The binder covered a mostly helical surface of an HTH araC/xylS-type domain-containing protein from Intestinibaculum porci. This surface combined aromatic and aliphatic side chains with polar groups and a short loop bearing a histidine and a cysteine. The binder was a nanobody (VHH).

Target sequence: MVTKFPRQQIDLQEKQKSYTDLAIRYIEANYSQPINISSIANALHIERTYLYRLFKERTGMLPKDFLITYRLKRSCSLLTETTQPIKVIALSVGYEDALYFSRLFKHTYHCTPTQYRQSHQLIISS

Starting nanobody: QVQLVESGGGLVQAEGSLRLSCLVSGDTSGAIYLGWYRQAPGKQREFVARIYPVGNTKYADSVRGRFTISKDNSKKTLYLQMGSLQPEDTAVYYCRLEGLRTYWGQGTQVTVSS

Here is the predicted structure of the unmutated complex.
């Protein structure tokens, strides 16, 4: 049985979901580099405004905010799993300016990266 | 994936106390905060309290001094101690985890009778 209209609508939704998934994968693979929405849109061969709208619609976040949140999440893992200096962690997650990284981290987590590390390590006793 | 399961709701008299619990399971790495929200019938869901990883807290003005948020990491449980309860506190209370994604529990009913 062949259904023309439902299949066409499903294919469009799958294509839009695929673009969002590809954009997320791009961010996850390249977050440590100086990427932006133009970098992502160019990699997917789509327009910036289309990517912006689609990404916001499906994830609830702007691509820029997703990148920031992802980088900070990755930094949390490094803070608790390593003893690397804060400056090295900032660079590892894509921030050349460690002071900017620390300020952004504090704005989001309401503590400094050093405080986060100390609290998390003290809570986990094994 | 993260799962949040609230418990401890019920019927309580005005000026009474109640403690809500939220059991947290799944991968919470990088979570920004855990918190409580509430929704009274016919009203929008509103912020009640939140707690950040190092333990600092924030409260809505309407509950400050009466409610206390806390967590027990070893039990993976978030608490809301509610004191001096008033009929206006009647609502469904929801646990929330904020991070790369937002997670909500299914809610627990709190009813405060006069």
């Amino acid at each position: 049985m062949v259904t023309k209209f439902p299949r066409q609508q499903i294919d469009l939704q799958e294509k839009q979901k695929s673009y969002t998934d590809l954009a997320i994968r791009y961010i996850e693979a390249n977050y440590s580099q100086p990427i932006n929405i133009s970098s992502i849109a160019n990699a997917l061969h789509i327009e910036r405004t289309y990517l912006y709208r689609l990404f916001k619609e499906r994830t609830g976040m702007l691509p820029k905010d997703f990148l920031i949140t992802y980088r900070l999440k990755r930094s949390c893992s490094l803070l608790t799993e390593t003893t690397q200096p804060i400056k090295v962690i900032a660079l590892s997650v894509g921030y050349e300016d460690a002071l900017y990284f620390s300020r952004l981290f504090k704005h989001t987590y309401h503590c400094t990266p050093t405080q986060y590390r100390q609290s998390h390590q003290l809570i986990i006793s094994s | 994936q993260v799962q949040l399961v609230e418990s401890g709701g019920g019927l309580v008299q005005a000026e009474g106390s109640l403690r809500l619990s939220c059991l947290v399971s799944g991968d919470t790495s990088g979570a920004i905060y855990l918190g409580w929200y509430r929704q009274a019938p016919g009203k929008q869901r509103e912020f009640v309290a939140r707690i950040y990883p190092v333990g600092n807290t924030k409260y809505a003005d309407s509950v400050r001094g009466r409610f206390t948020i806390s967590k027990d990491n070893s039990k993976k449980t978030l608490y809301l101690q509610m004191g001096s309860l008033q009929p206006e506190d009647t609502a469904v209370y929801y646990c929330r985890l904020e991070g790369l994604r937002t997670y909500w529990g299914q809610g627990t009913q709190v009813t405060v009778s006069s």

All structures and effects on binding described here were computed, and none was measured in a laboratory. Residues are numbered sequentially along each chain, without an antibody numbering scheme. Each trial was made from, and compared with, the best design so far, called the template.

At the start, the binder's CDR1 lay against target Thr108 and Tyr109, while CDR2 met target His110, Cys111, Tyr116 and Ser119. CDR3 covered target Phe66, Thr69 and Tyr70, and the framework reached target Ile123.

## Trial 1: position 56

With glycine in place of Asn56 in CDR2, the nanobody was predicted to bind worse. The asparagine had formed a hydrogen bond to the backbone of target His110, and the variant could not be placed reliably on the target. Removing the side chain probably cost that bond and may have loosened the loop. The starting design remained the template.

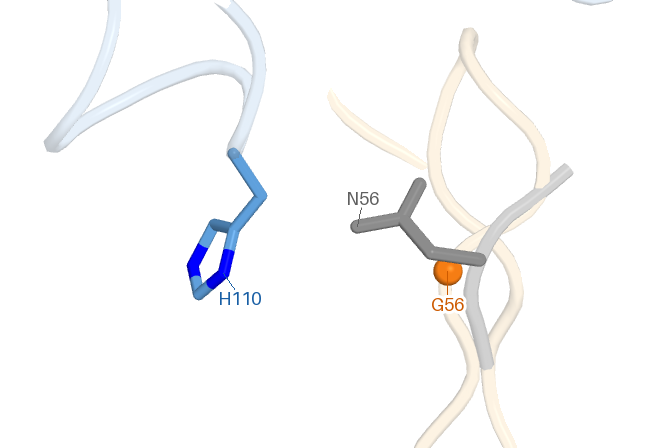
Glycine in place of binder Asn56 near target His110, with the old side chain in gray, the new residue in orange and the target in blue. Throughout, dashed lines are the polar contacts of just the one model drawn; some don't hold up in repeat predictions, and the text doesn't count them.

## Trial 2: position 32

Phenylalanine in place of Ile32 in CDR1 underperformed in silico and was dropped. Like isoleucine, it rested against target Thr108 and Tyr109, and it also reached target Thr69. The added contact did not explain the loss, although a rigid ring may fit this spot less well than a branched aliphatic group.

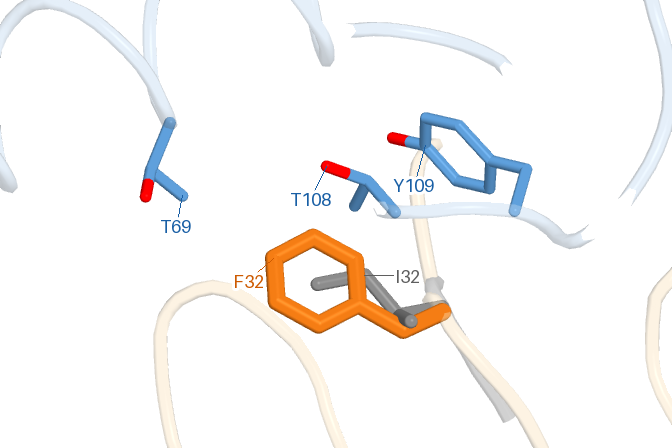
Phenylalanine in place of binder Ile32, with target Thr69, Thr108 and Tyr109.

## Trial 3: positions 31 and 56

Isoleucine in place of Ala31 in CDR1, with leucine in place of Asn56, gave a large predicted loss, and neither was kept. Ala31 had only grazed target Tyr109, while Asn56 had bonded to the backbone of target His110. The variant had no dependable binding mode. A leucine side chain cannot form that hydrogen bond, but the effects of the two edits could not be separated.

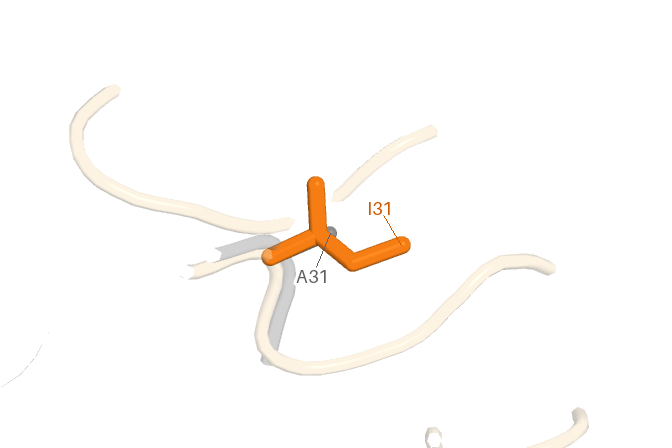
Isoleucine in place of binder Ala31, with no target residue near enough to draw.

## Trial 4: positions 32 and 56

A design with leucine in place of Ile32 and threonine in place of Asn56 was far inferior by the score and was discarded. The original residues had engaged target Thr108, Tyr109 and the His110 backbone, whereas the variant's placement was uncertain. Both edits preserved general chemical character, which suggested that shape or reach mattered at one or both positions.

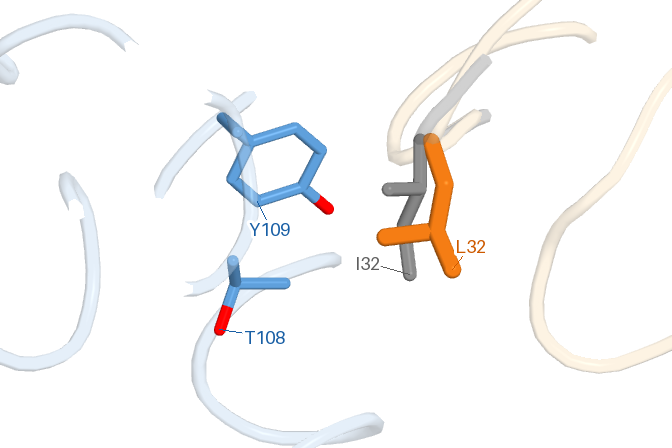
Leucine in place of binder Ile32, with target Thr108 and Tyr109.

## Trial 5: position 52

Isoleucine in place of Tyr52 in CDR2 was expected to make a much weaker binder. The tyrosine had both leaned on target His110 and hydrogen-bonded to it, and without it no convincing complex emerged. Isoleucine has neither a flat ring nor a hydroxyl, so it probably made a poor partner for the histidine. Tyr52 stayed.

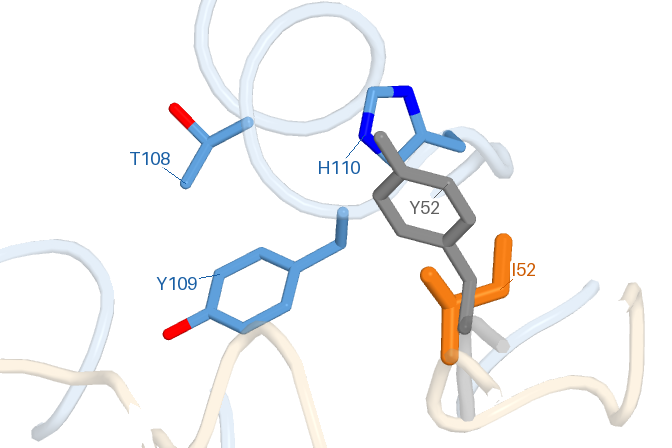
Isoleucine in place of binder Tyr52, with target Thr108, Tyr109 and His110.

## Trial 6: positions 32 and 56

Asparagine in place of Ile32, together with glutamine in place of Asn56, was predicted to bind far worse and was set aside. The earlier contacts with target Thr108, Tyr109 and His110 gave way to a poorly defined arrangement. Polarity at a packing position or extra length at a hydrogen-bonding position could have been responsible.

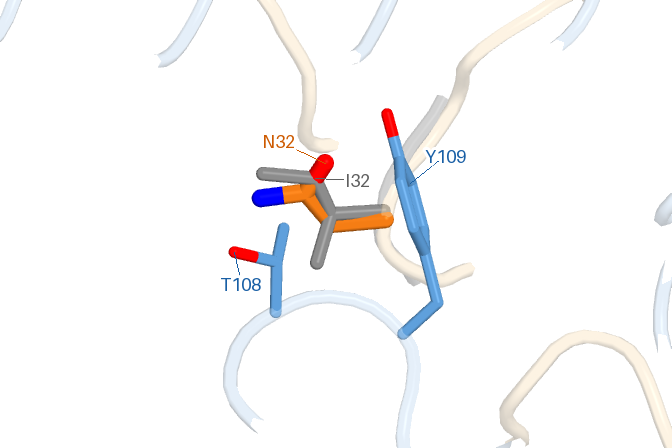
Asparagine in place of binder Ile32, with target Thr108 and Tyr109.

## Trial 7: position 58

Glutamate in place of Lys58 in CDR2 brought a predicted gain. The lysine had made no lasting contact with the target, whereas the glutamate formed a hydrogen bond to target His110. A carboxylate can accept a hydrogen bond from a histidine ring, which plausibly accounted for the benefit. This design became the template.

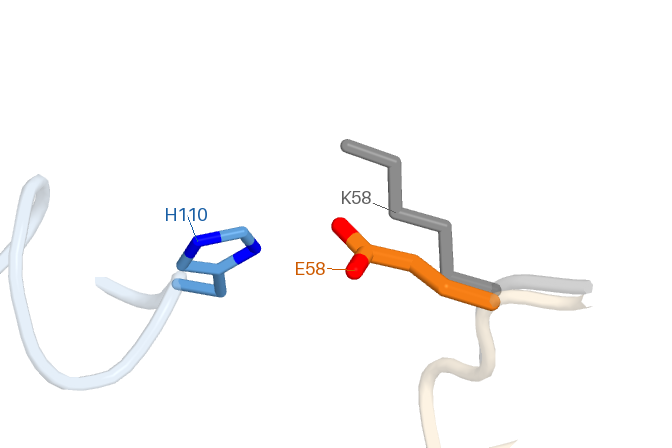
Glutamate in place of binder Lys58, with target His110.

## Trial 8: position 30

The variant with asparagine in place of Gly30 in CDR1 underperformed by a wide margin in silico. Gly30 had made a backbone hydrogen bond to target Tyr109, and the edited nanobody had no trustworthy orientation. The loop may have needed glycine's small size or backbone freedom to approach so closely. Glycine was retained.

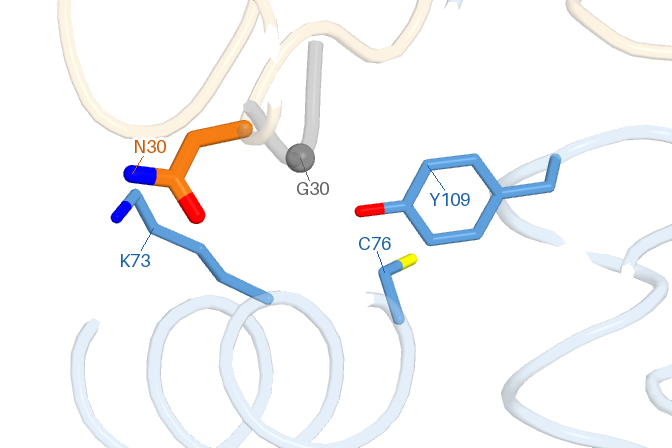
Asparagine in place of binder Gly30, laid onto the earlier design's pose, with target Lys73, Cys76 and Tyr109.

## Trial 9: position 51

Arginine in place of Ile51 in CDR2 was inferior by the score and was not adopted. The isoleucine had brushed target Ile123, but the arginine found no regular partner and the nanobody shifted. Binder Val24 lost its contact with target Ile124, binder Thr28 its hydrogen bond to that residue's backbone, and binder Leu34 its contact with target Ile123. The cost therefore seemed largely indirect.

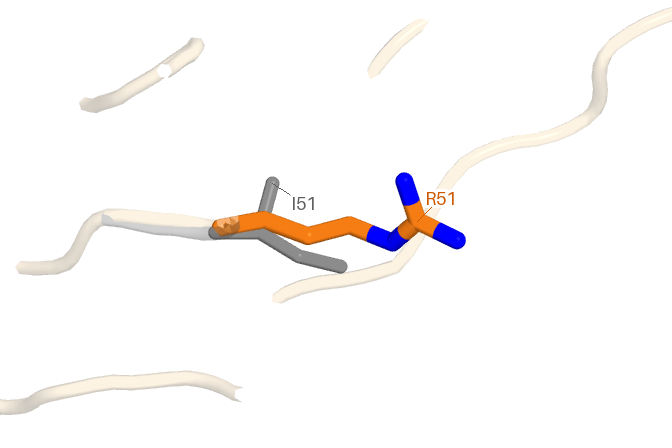
Arginine in place of binder Ile51, with no target residue close enough to show.

## Trial 10: position 29

With isoleucine in place of Ser29 in CDR1, the design was expected to be a stronger binder. Serine had scarcely reached target Lys73, while isoleucine settled against target Ser77. The larger, nonpolar side chain probably covered this helix more fully, outweighing a lost contact between binder Lys71 and target Ile123. Ile29 joined Glu58 in the template.

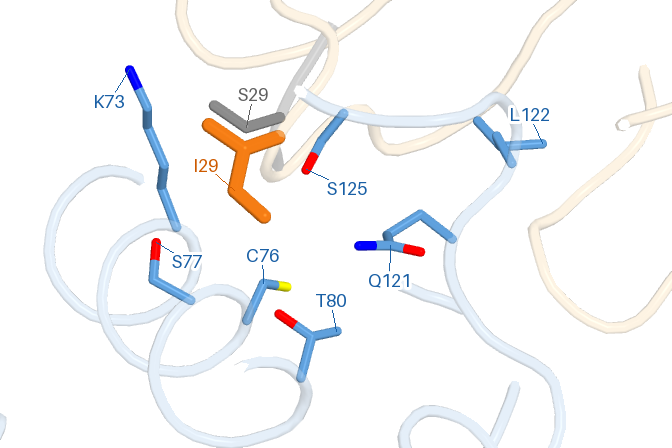
Isoleucine in place of binder Ser29, with target residues including Lys73, Cys76, Ser77 and Thr80.

## Trial 11: position 53

A large predicted loss followed from tryptophan in place of Pro53 in CDR2. Proline had nestled against target Tyr116 and Leu122, and the variant could not be positioned with confidence. The bulky indole may have crowded this site, and the loop may also have depended on proline's rigidity. The template was unchanged.

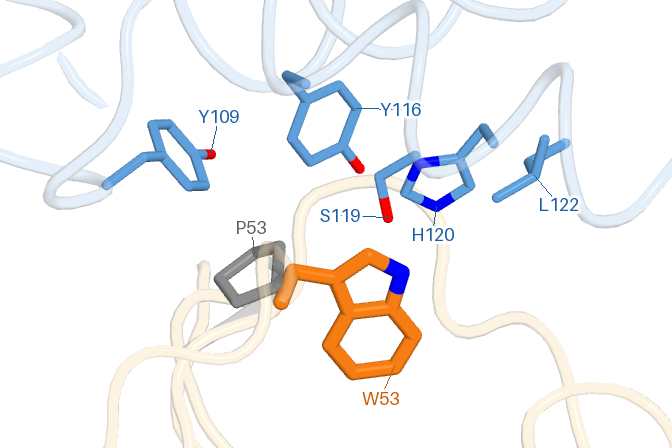
Tryptophan in place of binder Pro53, with target Tyr109, Tyr116, Ser119, His120 and Leu122.

## Trial 12: position 26

Lysine in place of Gly26 in CDR1 was predicted to bind far worse and was rejected. Neither residue touched the target consistently, so the contacts did not explain the result. Glycine may have supported a loop conformation that lysine could not readily adopt.

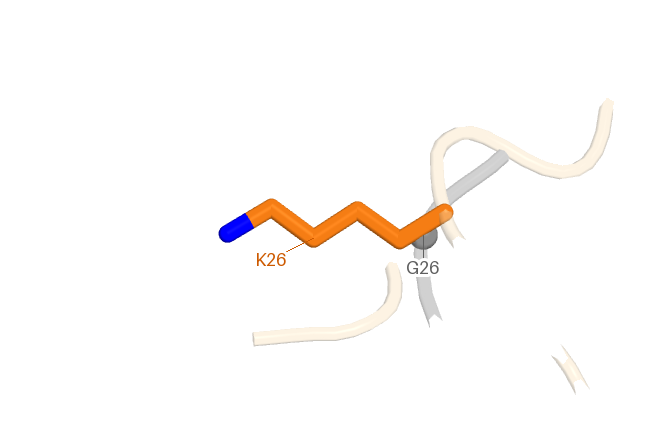
Lysine in place of binder Gly26, with no target residue within drawing range.

## Trial 13: positions 28 and 33

Phenylalanine in place of Thr28 and threonine in place of Tyr33, both in CDR1, made the design far inferior by the score. Thr28 had hydrogen-bonded to the backbone of target Ile123 and Ile124, and Tyr33 had lightly touched target Leu122. The variant's binding mode was unresolved. Loss of the Thr28 hydroxyl was a plausible cause, but neither edit was tested alone. Both were dropped.

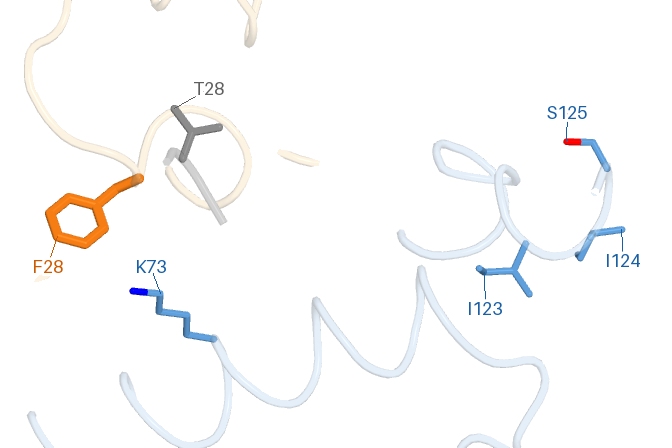
Phenylalanine in place of binder Thr28, with target Lys73, Ile123, Ile124 and Ser125.

## Trial 14: position 29

Valine in place of Ile29 left predicted binding about the same. Valine kept the contact with target Ser77, and binder Lys71 gained a hydrogen bond to the backbone of target Leu122. Either branched nonpolar side chain appeared adequate here, and the template kept isoleucine.

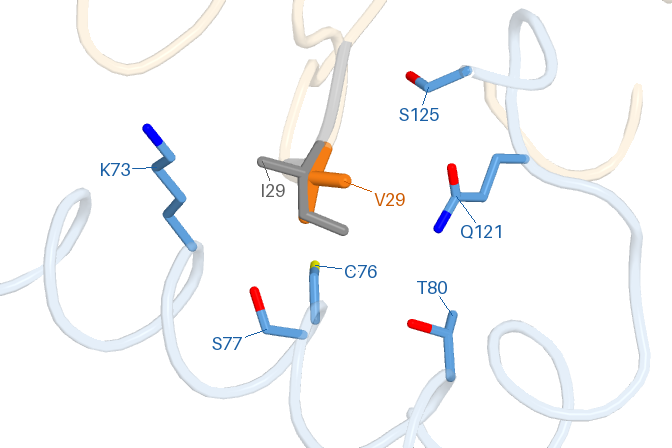
Valine in place of binder Ile29, with target residues including Lys73, Cys76, Ser77 and Thr80.

## Trial 15: positions 54 and 99

Leucine in place of Val54 in CDR2, with aspartate in place of Gly99 in CDR3, outperformed the template in silico. Leucine met target Cys111, Gln115 and Ser119, as valine had. Glycine had only skimmed target Thr69, but aspartate lay against target Lys73 and formed a salt bridge with it. That lysine also gained a backbone hydrogen bond from binder Ile29 and a contact with binder Leu100. The charge pairing offered a likely explanation, although the gain could be credited only to the pair. Both edits entered the template.

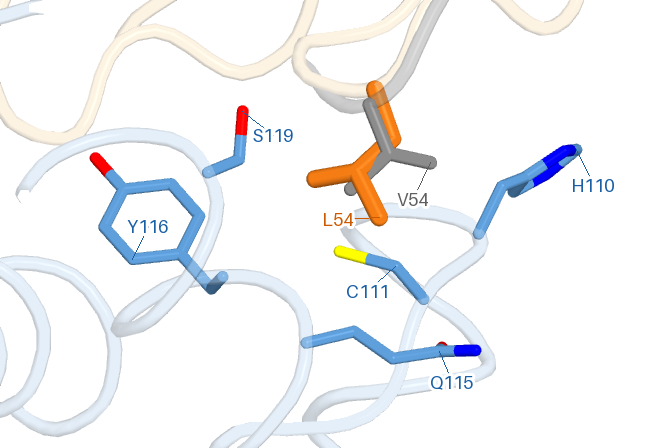
Leucine in place of binder Val54, with target His110, Cys111, Gln115, Tyr116 and Ser119.

## Trial 16: positions 52 and 54

Serine in place of both Tyr52 and Leu54 was expected to give a much weaker binder. Tyr52 had covered target His110, and Leu54 had covered target Cys111, Gln115 and Ser119. No reliable complex was obtained with the serines, which were probably too small to maintain this packing. The edits were not carried forward.

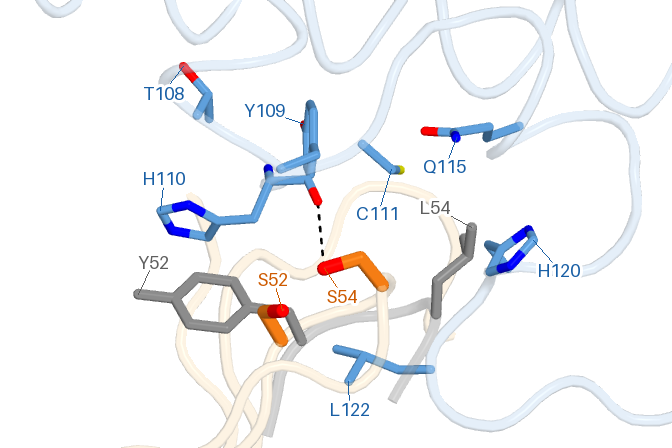
Serine in place of binder Tyr52 and Leu54, with target residues including Tyr109, His110, Cys111 and Gln115.

## Trial 17: position 100

Serine in place of Leu100 in CDR3 produced a predicted loss. Leucine had spanned target Phe66, Thr69, Tyr70 and Lys73, whereas serine reached only Thr69. The backbone hydrogen bond between binder Ile29 and target Lys73 also disappeared. This partly aromatic patch appeared to prefer a sizeable hydrophobic partner, and leucine was kept.

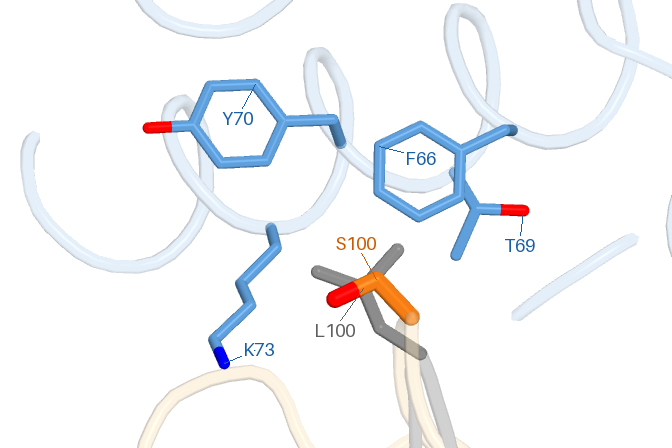
Serine in place of binder Leu100, with target Phe66, Thr69, Tyr70 and Lys73.

## The final design

The best design came from trial 15. It carried isoleucine in place of Ser29, leucine in place of Val54, glutamate in place of Lys58 and aspartate in place of Gly99. It was predicted to bind far better than the starting nanobody, with moderate confidence in the modelled interface.

Final nanobody: QVQLVESGGGLVQAEGSLRLSCLVSGDTIGAIYLGWYRQAPGKQREFVARIYPLGNTEYADSVRGRFTISKDNSKKTLYLQMGSLQPEDTAVYYCRLEDLRTYWGQGTQVTVSS

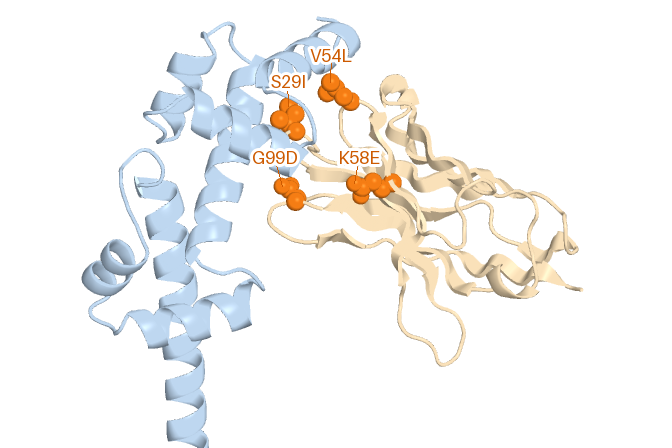
The whole final complex, with the target in pale blue, the binder in pale orange and the side chains that differ from the start as orange spheres.

## What the predictions favored

In CDR1, the predictions favored isoleucine or valine at position 29 near target Cys76 and Ser77, glycine at 30 for backbone hydrogen bonds to target Tyr109 and Tyr116, and isoleucine at 32 against target Thr108 and Tyr109.

In CDR2, they favored tyrosine at 52 and asparagine at 56 around target His110, proline at 53 against target Tyr116, and an aliphatic side chain at 54 beside target Cys111. Glutamate was preferred to lysine at 58, although its hydrogen bond was not among the final contacts. In CDR3, they favored leucine at 100 over target Phe66 and Tyr70, and aspartate at 99 opposite target Lys73, an edit tested only alongside binder Leu54.

The predictions argued against replacing binder Gly26 or Gly30, adding bulky rings at 32 or 53, introducing arginine at 51, and giving up the ring at 52, the amide at 56 or the hydrophobic bulk at 100.